The target is a bacterial peptidoglycan-binding protein.

Target sequence: MTSRELFDRAIEVVLEHEGDTYTDNPVDRGGPTKFGIAQRWNPDLDVASLTRERAIEVYWERYWRGQRYEFLPEAIAIKVFDLAVNLGNKTAVTCLQRALQASGLRVVIDGILGTETCGAAEQADQKALMAALRSEAAGEYRLRVARSADQIVFQGGWLNRAYA

Starting nanobody, numbered sequentially along its chain: QVQLQESGGGLVQPGGSLRLSCAASGSISGNYLMGWYRQAPGKQRELVAAIYNPRIIYYADSVKGRFTISRDNAKNTVYLQMNSLKPEDTAVYYCTALQVALQEDYWGQGTQVTVSS

Structure prediction before any mutation:
């Protein structure tokens, strides 16, 4: 499976979660957002006018390419990418690394998707790793709410995403 | 970590041209959105031009047709060719490098461009 073929599967999951609603909520740290693409991190785009097709290419070029997701088992790659879209790349990879340790594999928890982390993910029991990864993601969402109580309105949706 | 250093600023008459350069201390051949911002006295910084690759280039409406951004990944350098300069282009120009997936941006110290009327 090519990196693009894996991405095409992963992006369908992401867009199912993100939908097509344009939001400009002042408490959103990323600013105006559509298809999960935030204006703050894409200052050269007109986020409000994004089409689905354009958004897919933004994800490919800016979020997927060069990040080594293609070196993970397919289900793990899709899950980590989906979490990275919402939690950020470093936090999502940290969740994976903690999940690998919980599955009995020794990795450095540095938030970097390197050869050590990818190799461990290939060796891990896939069902146990996915369960641990879902648990780590849920923990991150709960911590976000604990740190900022105004985020409670997102918790239900975030937990559904973590356990999906 | 990327360090950016701008050069090529200066004083120029209206209608003149300048070419700004931005040298990077590390490879920018990765997935960086390279950009130029400017800030005039008393105004907020504004994005003037950005380049991801030769097919993905942004210009602010106020500079379209007059400014050209380019990058040379082999030299780790980004350029801003500024033609038909106007007094309202007077500002400090900052080079930026943004790793979008990692939400990390780096900024140069800035270079002064002054267009005297």
């Amino acid at each position: 499976m090519t990196s693009r073929e894996l991405f095409d599967r992963a992006i369908e999951v992401v867009l199912e979660h993100e939908g097509d609603t344009y939001t400009d909520n002042p408490v959103d740290r990323g600013g105006p957002t559509k298809f999960g693409i935030a204006q703050r991190w894409n200052p050269d785009l007109d986020v409000a006018s994004l089409t689905r097709e354009r958004a897919i290419e933004v994800y490919w070029e800016r979020y997927w390419r060069g990040q080594r997701y293609e070196f993970l088992p397919e289900a793990i790659a899709i899950k980590v990418f989906d979490l990275a879209v919402n939690l950020g790349n470093k936090t999502a990879v940290t969740c994976l690394q903690r999940a690998l340790q919980a599955s009995g594999l020794r990795v450095v928890i540095d938030g970097i998707l390197g050869t050590e982390t990818c190799g461990a993910a290939e060796q891990a029991d896939q069902k146990a790793l996915m369960a641990a990864l879902r648990s780590e993601a849920a923990g991150e969402y709960r911590l976000r709410v604990a740190r900022s109580a105004d985020q409670i309105v997102f918790q239900g949706g975030w937990l559904n995403r973590a356990y999906a | 970590q990327v360090q950016l250093q701008e050069s090529g600023g200066g004083l120029v008459q209206p209608g003149g041209s300048l070419r700004l350069s931005c040298a990077a201390s590390g490879s920018i051949s990765g997935n960086y959105l390279m950009g130029w911002y400017r800030q005039a006295p008393g105004k907020q910084r504004e994005l003037v031009a950005a380049i991801y690759n030769p097919r993905i280039i942004y210009y602010a409406d106020s500079v379209k047709g007059r400014f050209t951004i380019s990058r040379d990944n082999a030299k780790n350098t980004v350029y801003l060719q500024m033609n038909s300069l106007k007094p309202e282009d007077t500002a400090v120009y900052y080079c930026t490098a943004l790793q979008v997936a990692l939400q990390e941006d780096y900024w140069g110290q800035g270079t002064q461009v002054t267009v005297s009327s």

All structures and outcomes described here are computed predictions about the binding interface, not measurements.

What does Leu33→Val in the nanobody's CDR1 do? It is predicted to impair binding severely, so the starting design remains the running best. Valine still rests against target Pro43 and Asp44, as leucine does, but binder Leu47 loses target Asp44 and binder Tyr52 no longer packs against target Glu61. The shorter side chain may change how its neighbours settle on the target.

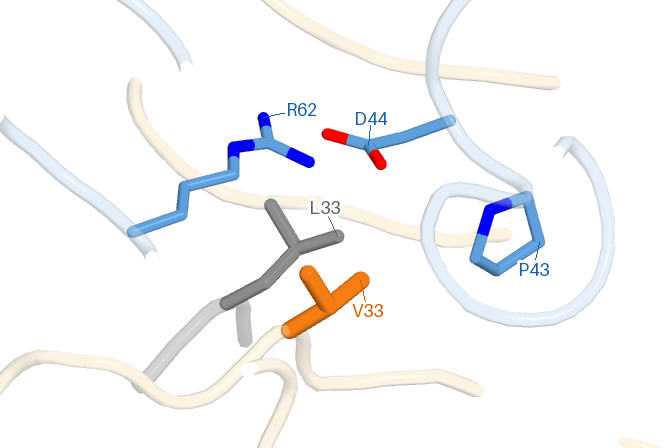
Leu33→Val beside target Pro43, Asp44 and Arg62, with the old side chain gray, the new one orange and target residues blue. The close-ups each come from a single predicted structure, whose polar contacts are dashed; the discussion ignores those that don't recur across predictions.

How does Val100→Ile in CDR3 fare? Predicted affinity is about the same, and the mutation is not kept. Both side chains lie against target Trp41, Arg62 and Tyr63, so the extra carbon apparently adds little on this largely aromatic patch.

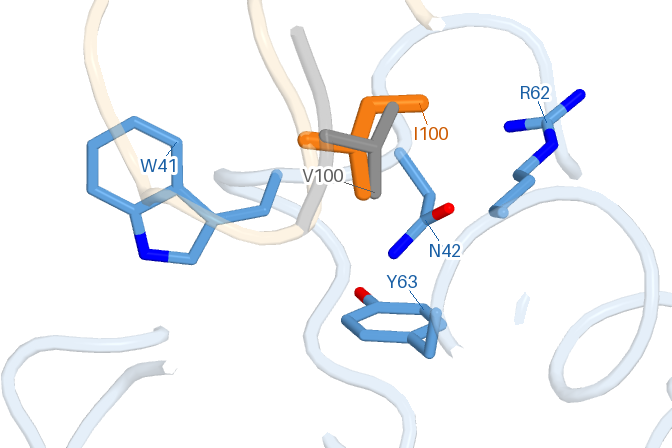
Val100→Ile with target Trp41, Asn42, Arg62 and Tyr63.

What follows from Leu102→Asp in CDR3? This variant comes out ahead in the prediction and becomes the running best. Where leucine only leans on target Asn89, aspartate hydrogen-bonds to it and to the backbone of target Lys90, against which it also packs. Nearby, binder Gln103 reaches target Gly88, and binder Glu104 forms a salt bridge with Lys90. A hydrogen-bond acceptor probably suits this polar spot better than a hydrocarbon does.

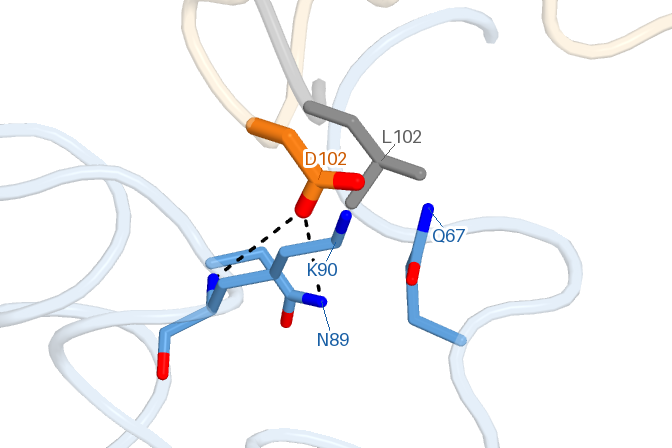
Leu102→Asp with target Gln67, Asn89 and Lys90.

What happens when Tyr52→Phe in CDR2 is paired with Val100→Pro? The pair outperforms the running best in silico, and both mutations are carried forward. Phe52 gives up tyrosine's hydrogen bond to the backbone of target Glu61 but stays against Glu61 and Arg62. Pro100 touches target Trp41, Arg62 and Tyr63, whereas valine in the preceding design lacks the Trp41 contact. Binder Ala101 also gains target Tyr63, and binder Gln103 hydrogen-bonds to the backbone of target Asn86. Proline may hold CDR3 in a favorable shape, though neither mutation can be credited separately.

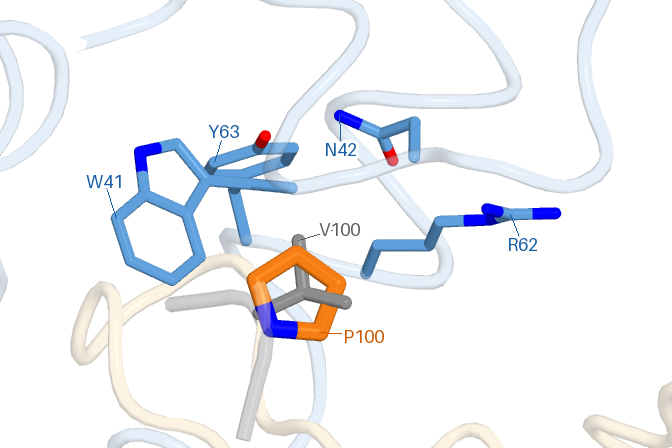
Val100→Pro with target Trp41, Asn42, Arg62 and Tyr63.

How do Tyr58→Asn in CDR2 and Gln103→Lys in CDR3 perform together? Predicted affinity is much lower, and the running best stands. Asn58 keeps the contact with target Asp44 and adds a hydrogen bond to the backbone of target Pro43. Lys103 retains glutamine's contacts with target Trp41, Gly88 and Asn86 and also bonds to the Val85 backbone, while binder Asp105 forms a salt bridge with target Arg40. However, binder Ala50 and Ile56 take Leu47's place at target Asp44, and Ile56 leaves target Glu61. This rearrangement may outweigh the new bonds.

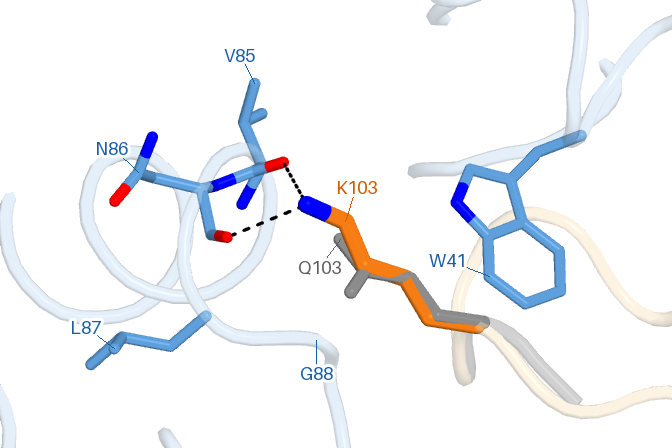
Gln103→Lys with target Trp41, Val85, Asn86 and Gly88.

What is the effect of Asn31→Ser in CDR1 with Asp102→Glu? The variant draws level in the prediction and is not adopted. Ser31 has no stable partner, whereas asparagine hydrogen-bonds to the backbone of target Arg65. Glu102 preserves the hydrogen bond to target Asn89 and bonds to the Lys90 backbone, although binder Glu104 loses its salt bridge. Unless the mutations offset each other, either acid seems to serve at 102, and the lost interactions seem dispensable.

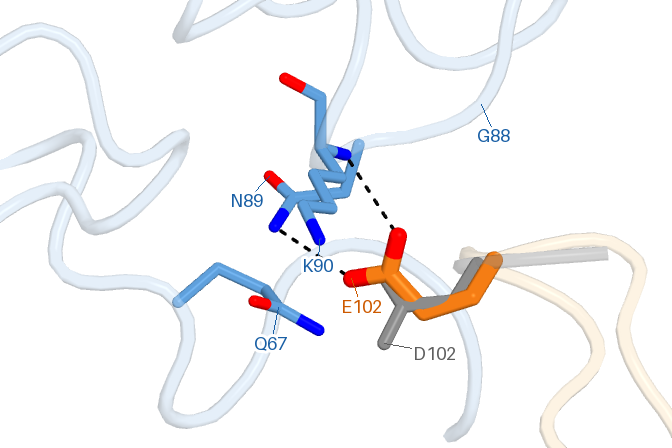
Asp102→Glu with target Gln67, Gly88, Asn89 and Lys90.

What about Tyr58→Phe with Pro100→Lys? By the model, this variant is far less likely to bind, and it is set aside. In the running best, Tyr58 meets target Asp44, and Pro100 sits against target Trp41, Arg62 and Tyr63. The variant cannot be placed reliably on the target, so its contacts are unknown. A flexible, positive lysine near Arg62 is a plausible liability, but the loss of Tyr58's hydroxyl could also matter.

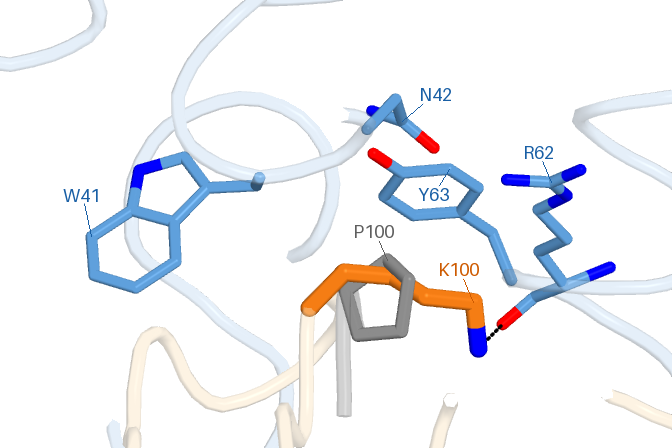
Pro100→Lys with target Trp41, Asn42, Arg62 and Tyr63.

How does a variant with Leu33→Lys and Asp102→Gln compare? It underperforms in silico by a wide margin, and neither mutation is kept. Lys33 trades leucine's packing against target Pro43 and Asp44 for a salt bridge with Asp44, which brings its positive charge close to target Arg62. Gln102 still hydrogen-bonds to target Asn89, but binder Glu104 loses target Lys90 and binder Ile56 loses target Glu61. Repulsion and lost packing at 33 may be responsible, as may the missing charge at 102.

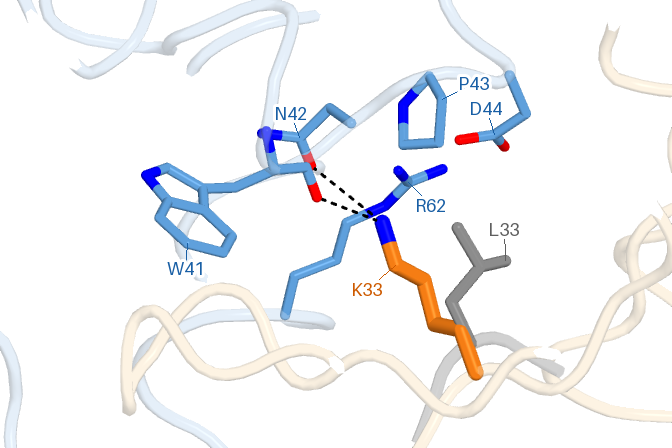
Leu33→Lys with target Trp41, Pro43, Asp44 and Arg62.

What comes of Arg55→Ser and Tyr58→Leu, both in CDR2? The pair falls far behind in the prediction, leaving the running best unchanged. Serine removes arginine's unfavorable proximity to target Arg65, but also its salt bridge with target Glu61, and finds no lasting contact of its own. Leu58 still touches target Asp44, and binder Pro100 gains target Asn42. Yet binder Leu47 leaves target Pro43 and Asp44, and binder Ile56 leaves Glu61. Either mutation could be loosening this side of the interface.

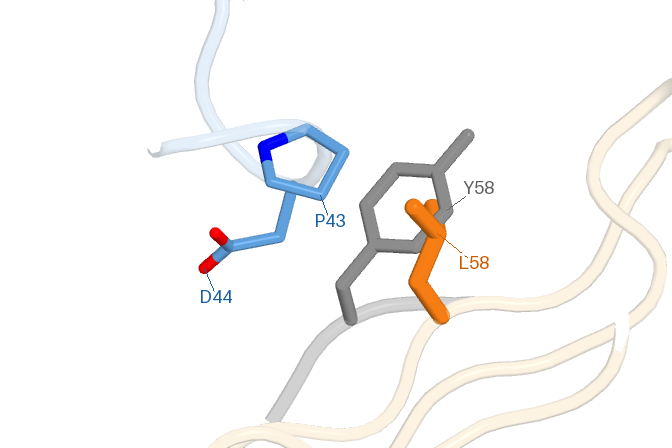
Tyr58→Leu with target Pro43 and Asp44.

Where does Tyr58→Phe with Ala101→Pro in CDR3 lead? It is predicted to impair binding greatly and is dropped. Ala101 makes a backbone-to-backbone hydrogen bond with target Asn89. Proline, which has no amide hydrogen, loses that bond, though it packs against target Tyr63, Ala84, Val85 and Asn89. Phe58 touches target Pro43 as well as Asp44. The whole nanobody shifts, gaining contacts elsewhere but pulling its Leu33 and Leu47 off Asp44 and its Phe52 off target Glu61. The added packing apparently cannot make up for these losses.

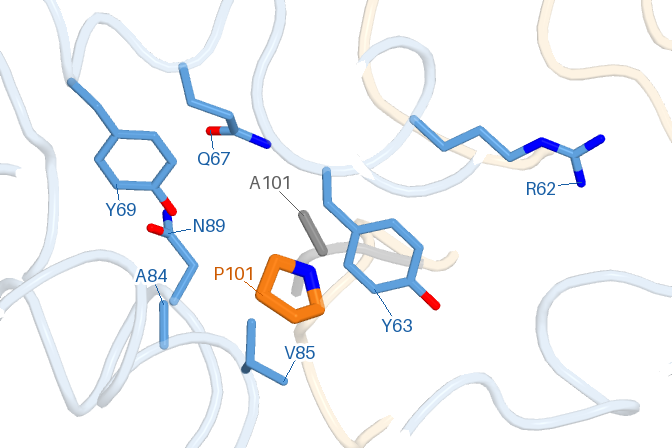
Ala101→Pro with target Tyr63, Ala84, Val85 and Asn89.

What does Tyr58→Asn do by itself? Predicted affinity is much lower, so tyrosine stays. Asparagine again touches target Asp44 and bonds to the Pro43 backbone. Binder Ala50 and Ile56 again move onto Asp44, while Leu47 loses it and Ile56 loses target Glu61. This mutation is therefore enough to account for the earlier setback alongside Gln103→Lys. Tyrosine's bulk may maintain an arrangement that is worth more than the new hydrogen bond.

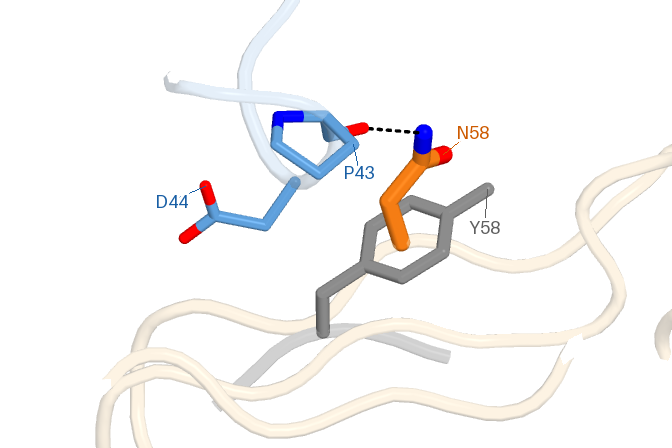
Tyr58→Asn with target Pro43 and Asp44.

How does Gln103→Lys fare when combined with Leu98→Ile in CDR3? The combination is predicted to improve binding and becomes the running best. Ile98 covers target Trp41 and Pro43, as leucine does. Lys103 keeps the packing against target Trp41 and Gly88 and hydrogen-bonds to the backbone of Val85 as well as Asn86, while binder Asp105 now also touches Trp41. Lysine's long chain and terminal amine plausibly suit an aromatic ring next to backbone carbonyls, but the contribution of Ile98 cannot be separated out.

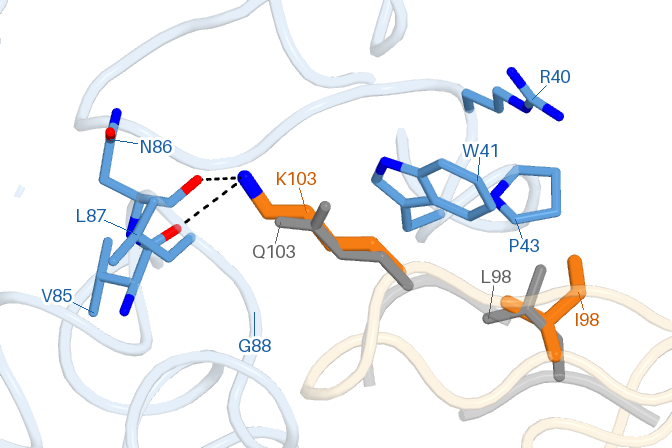
Gln103→Lys and Leu98→Ile with target Trp41, Pro43, Val85, Asn86 and Gly88.

What results from Leu33→Ala with Ile98→Val? The variant underperforms in silico and is not retained. Val98 still reaches target Trp41 and Pro43, but Ala33 loses leucine's hold on target Pro43 and Asp44. Binder Phe52 and Ile56 also part from target Glu61. The contacts suggest that alanine is too short for position 33, although the smaller residue at 98 may contribute.

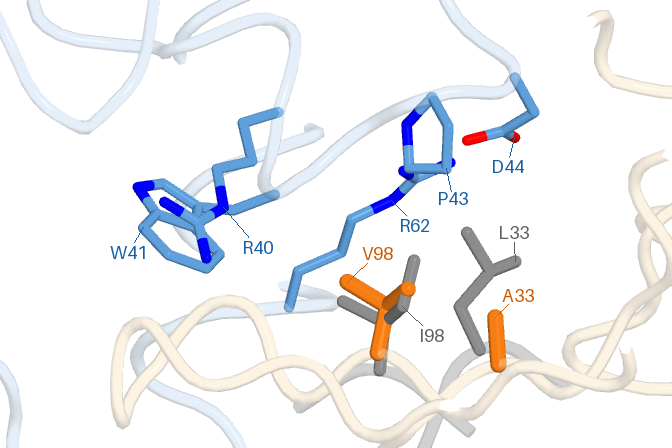
Ile98→Val and Leu33→Ala with target Trp41, Pro43, Asp44 and Arg62.

How do Leu33→Ile and Phe52→Tyr affect the design? By the model it is less likely to bind, and the running best holds. Ile33 keeps target Pro43 and Asp44, but Tyr52 touches only target Arg62, without recovering its original hydrogen bond to Glu61. Binder Ile56 also loses Glu61, and binder Ala50 replaces Leu47 at Asp44. Different branching at 33, the restored hydroxyl at 52, or both may disturb the fit.

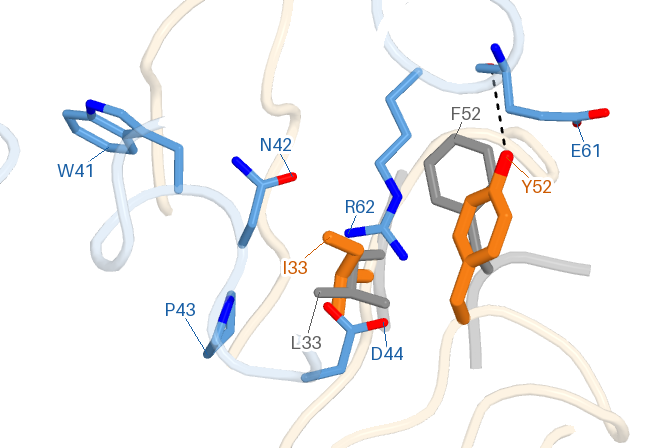
Leu33→Ile and Phe52→Tyr with target Pro43, Asp44, Glu61 and Arg62.

What happens with Tyr58→Leu and Asp102→Leu? This variant comes out far behind in the prediction and is discarded. Leu58 remains against target Asp44, while Leu102 packs against target Asn89 and Lys90 but cannot make aspartate's hydrogen bond to the Lys90 backbone. Binder Asn31 gains a bond to the backbone of target Arg65, and binder Ile56 loses target Glu61. Both mutations may cost something, since one undoes an earlier gain and the other alters a sensitive position.

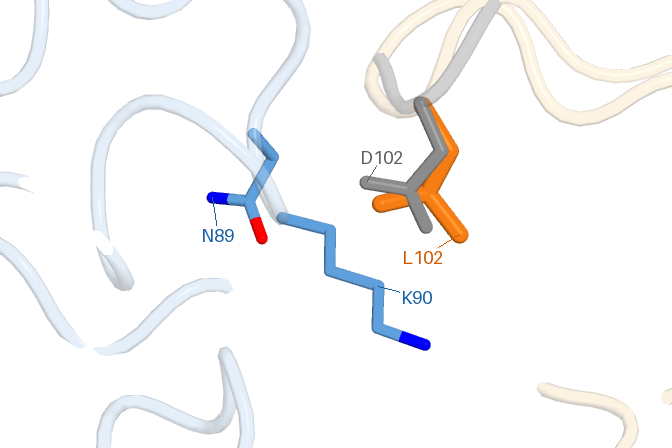
Asp102→Leu with target Asn89 and Lys90.

The best design overall carries Tyr52→Phe, Leu98→Ile, Val100→Pro, Leu102→Asp and Gln103→Lys. Its predicted affinity is far higher than that of the starting nanobody, and its interface is modelled with confidence.

Final sequence: QVQLQESGGGLVQPGGSLRLSCAASGSISGNYLMGWYRQAPGKQRELVAAIFNPRIIYYADSVKGRFTISRDNAKNTVYLQMNSLKPEDTAVYYCTAIQPADKEDYWGQGTQVTVSS

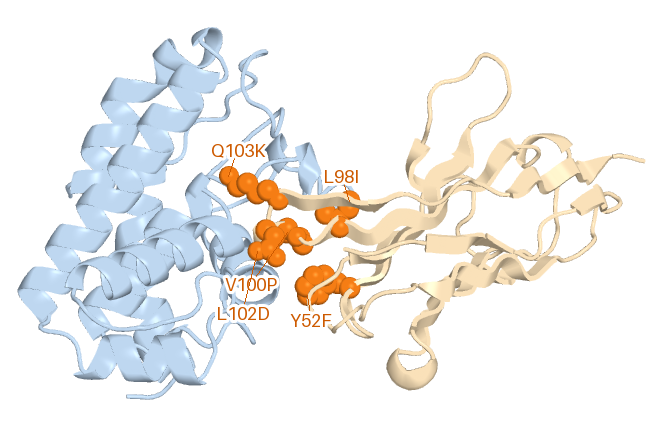
The whole final complex, with the target pale blue, the binder pale orange and the side chains that differ from the start as orange spheres.

Against this target, the predictions favor a CDR3 that combines compact nonpolar packing with hydrogen bonds to the target's backbone. Binder Ile98 and Pro100 together cover target Trp41, Pro43, Arg62 and Tyr63, while Ala101 pairs its backbone with that of target Asn89. Position 102 favors an acidic hydrogen-bond acceptor beside target Asn89 and Lys90. Position 103 suits a long donor such as lysine, which lies against Trp41 and reaches the backbone of target Val85 and Asn86. Binder Glu104 and Asp105 add support at Lys90 and Trp41, respectively.

Outside CDR3, the predictions favor keeping binder Leu33, Leu47 and Tyr58 around target Pro43 and Asp44, with Phe52 and Ile56 against target Glu61. The clearest things to avoid are valine at 33, asparagine at 58 and leucine at 102, each judged through a single mutation. Other replacements at 33 and 58, serine at 55, lysine at 100 and proline at 101 are also suspect, though they appear only in pairs. A new hydrogen bond or salt bridge does not by itself raise predicted affinity when the surrounding packing is disturbed.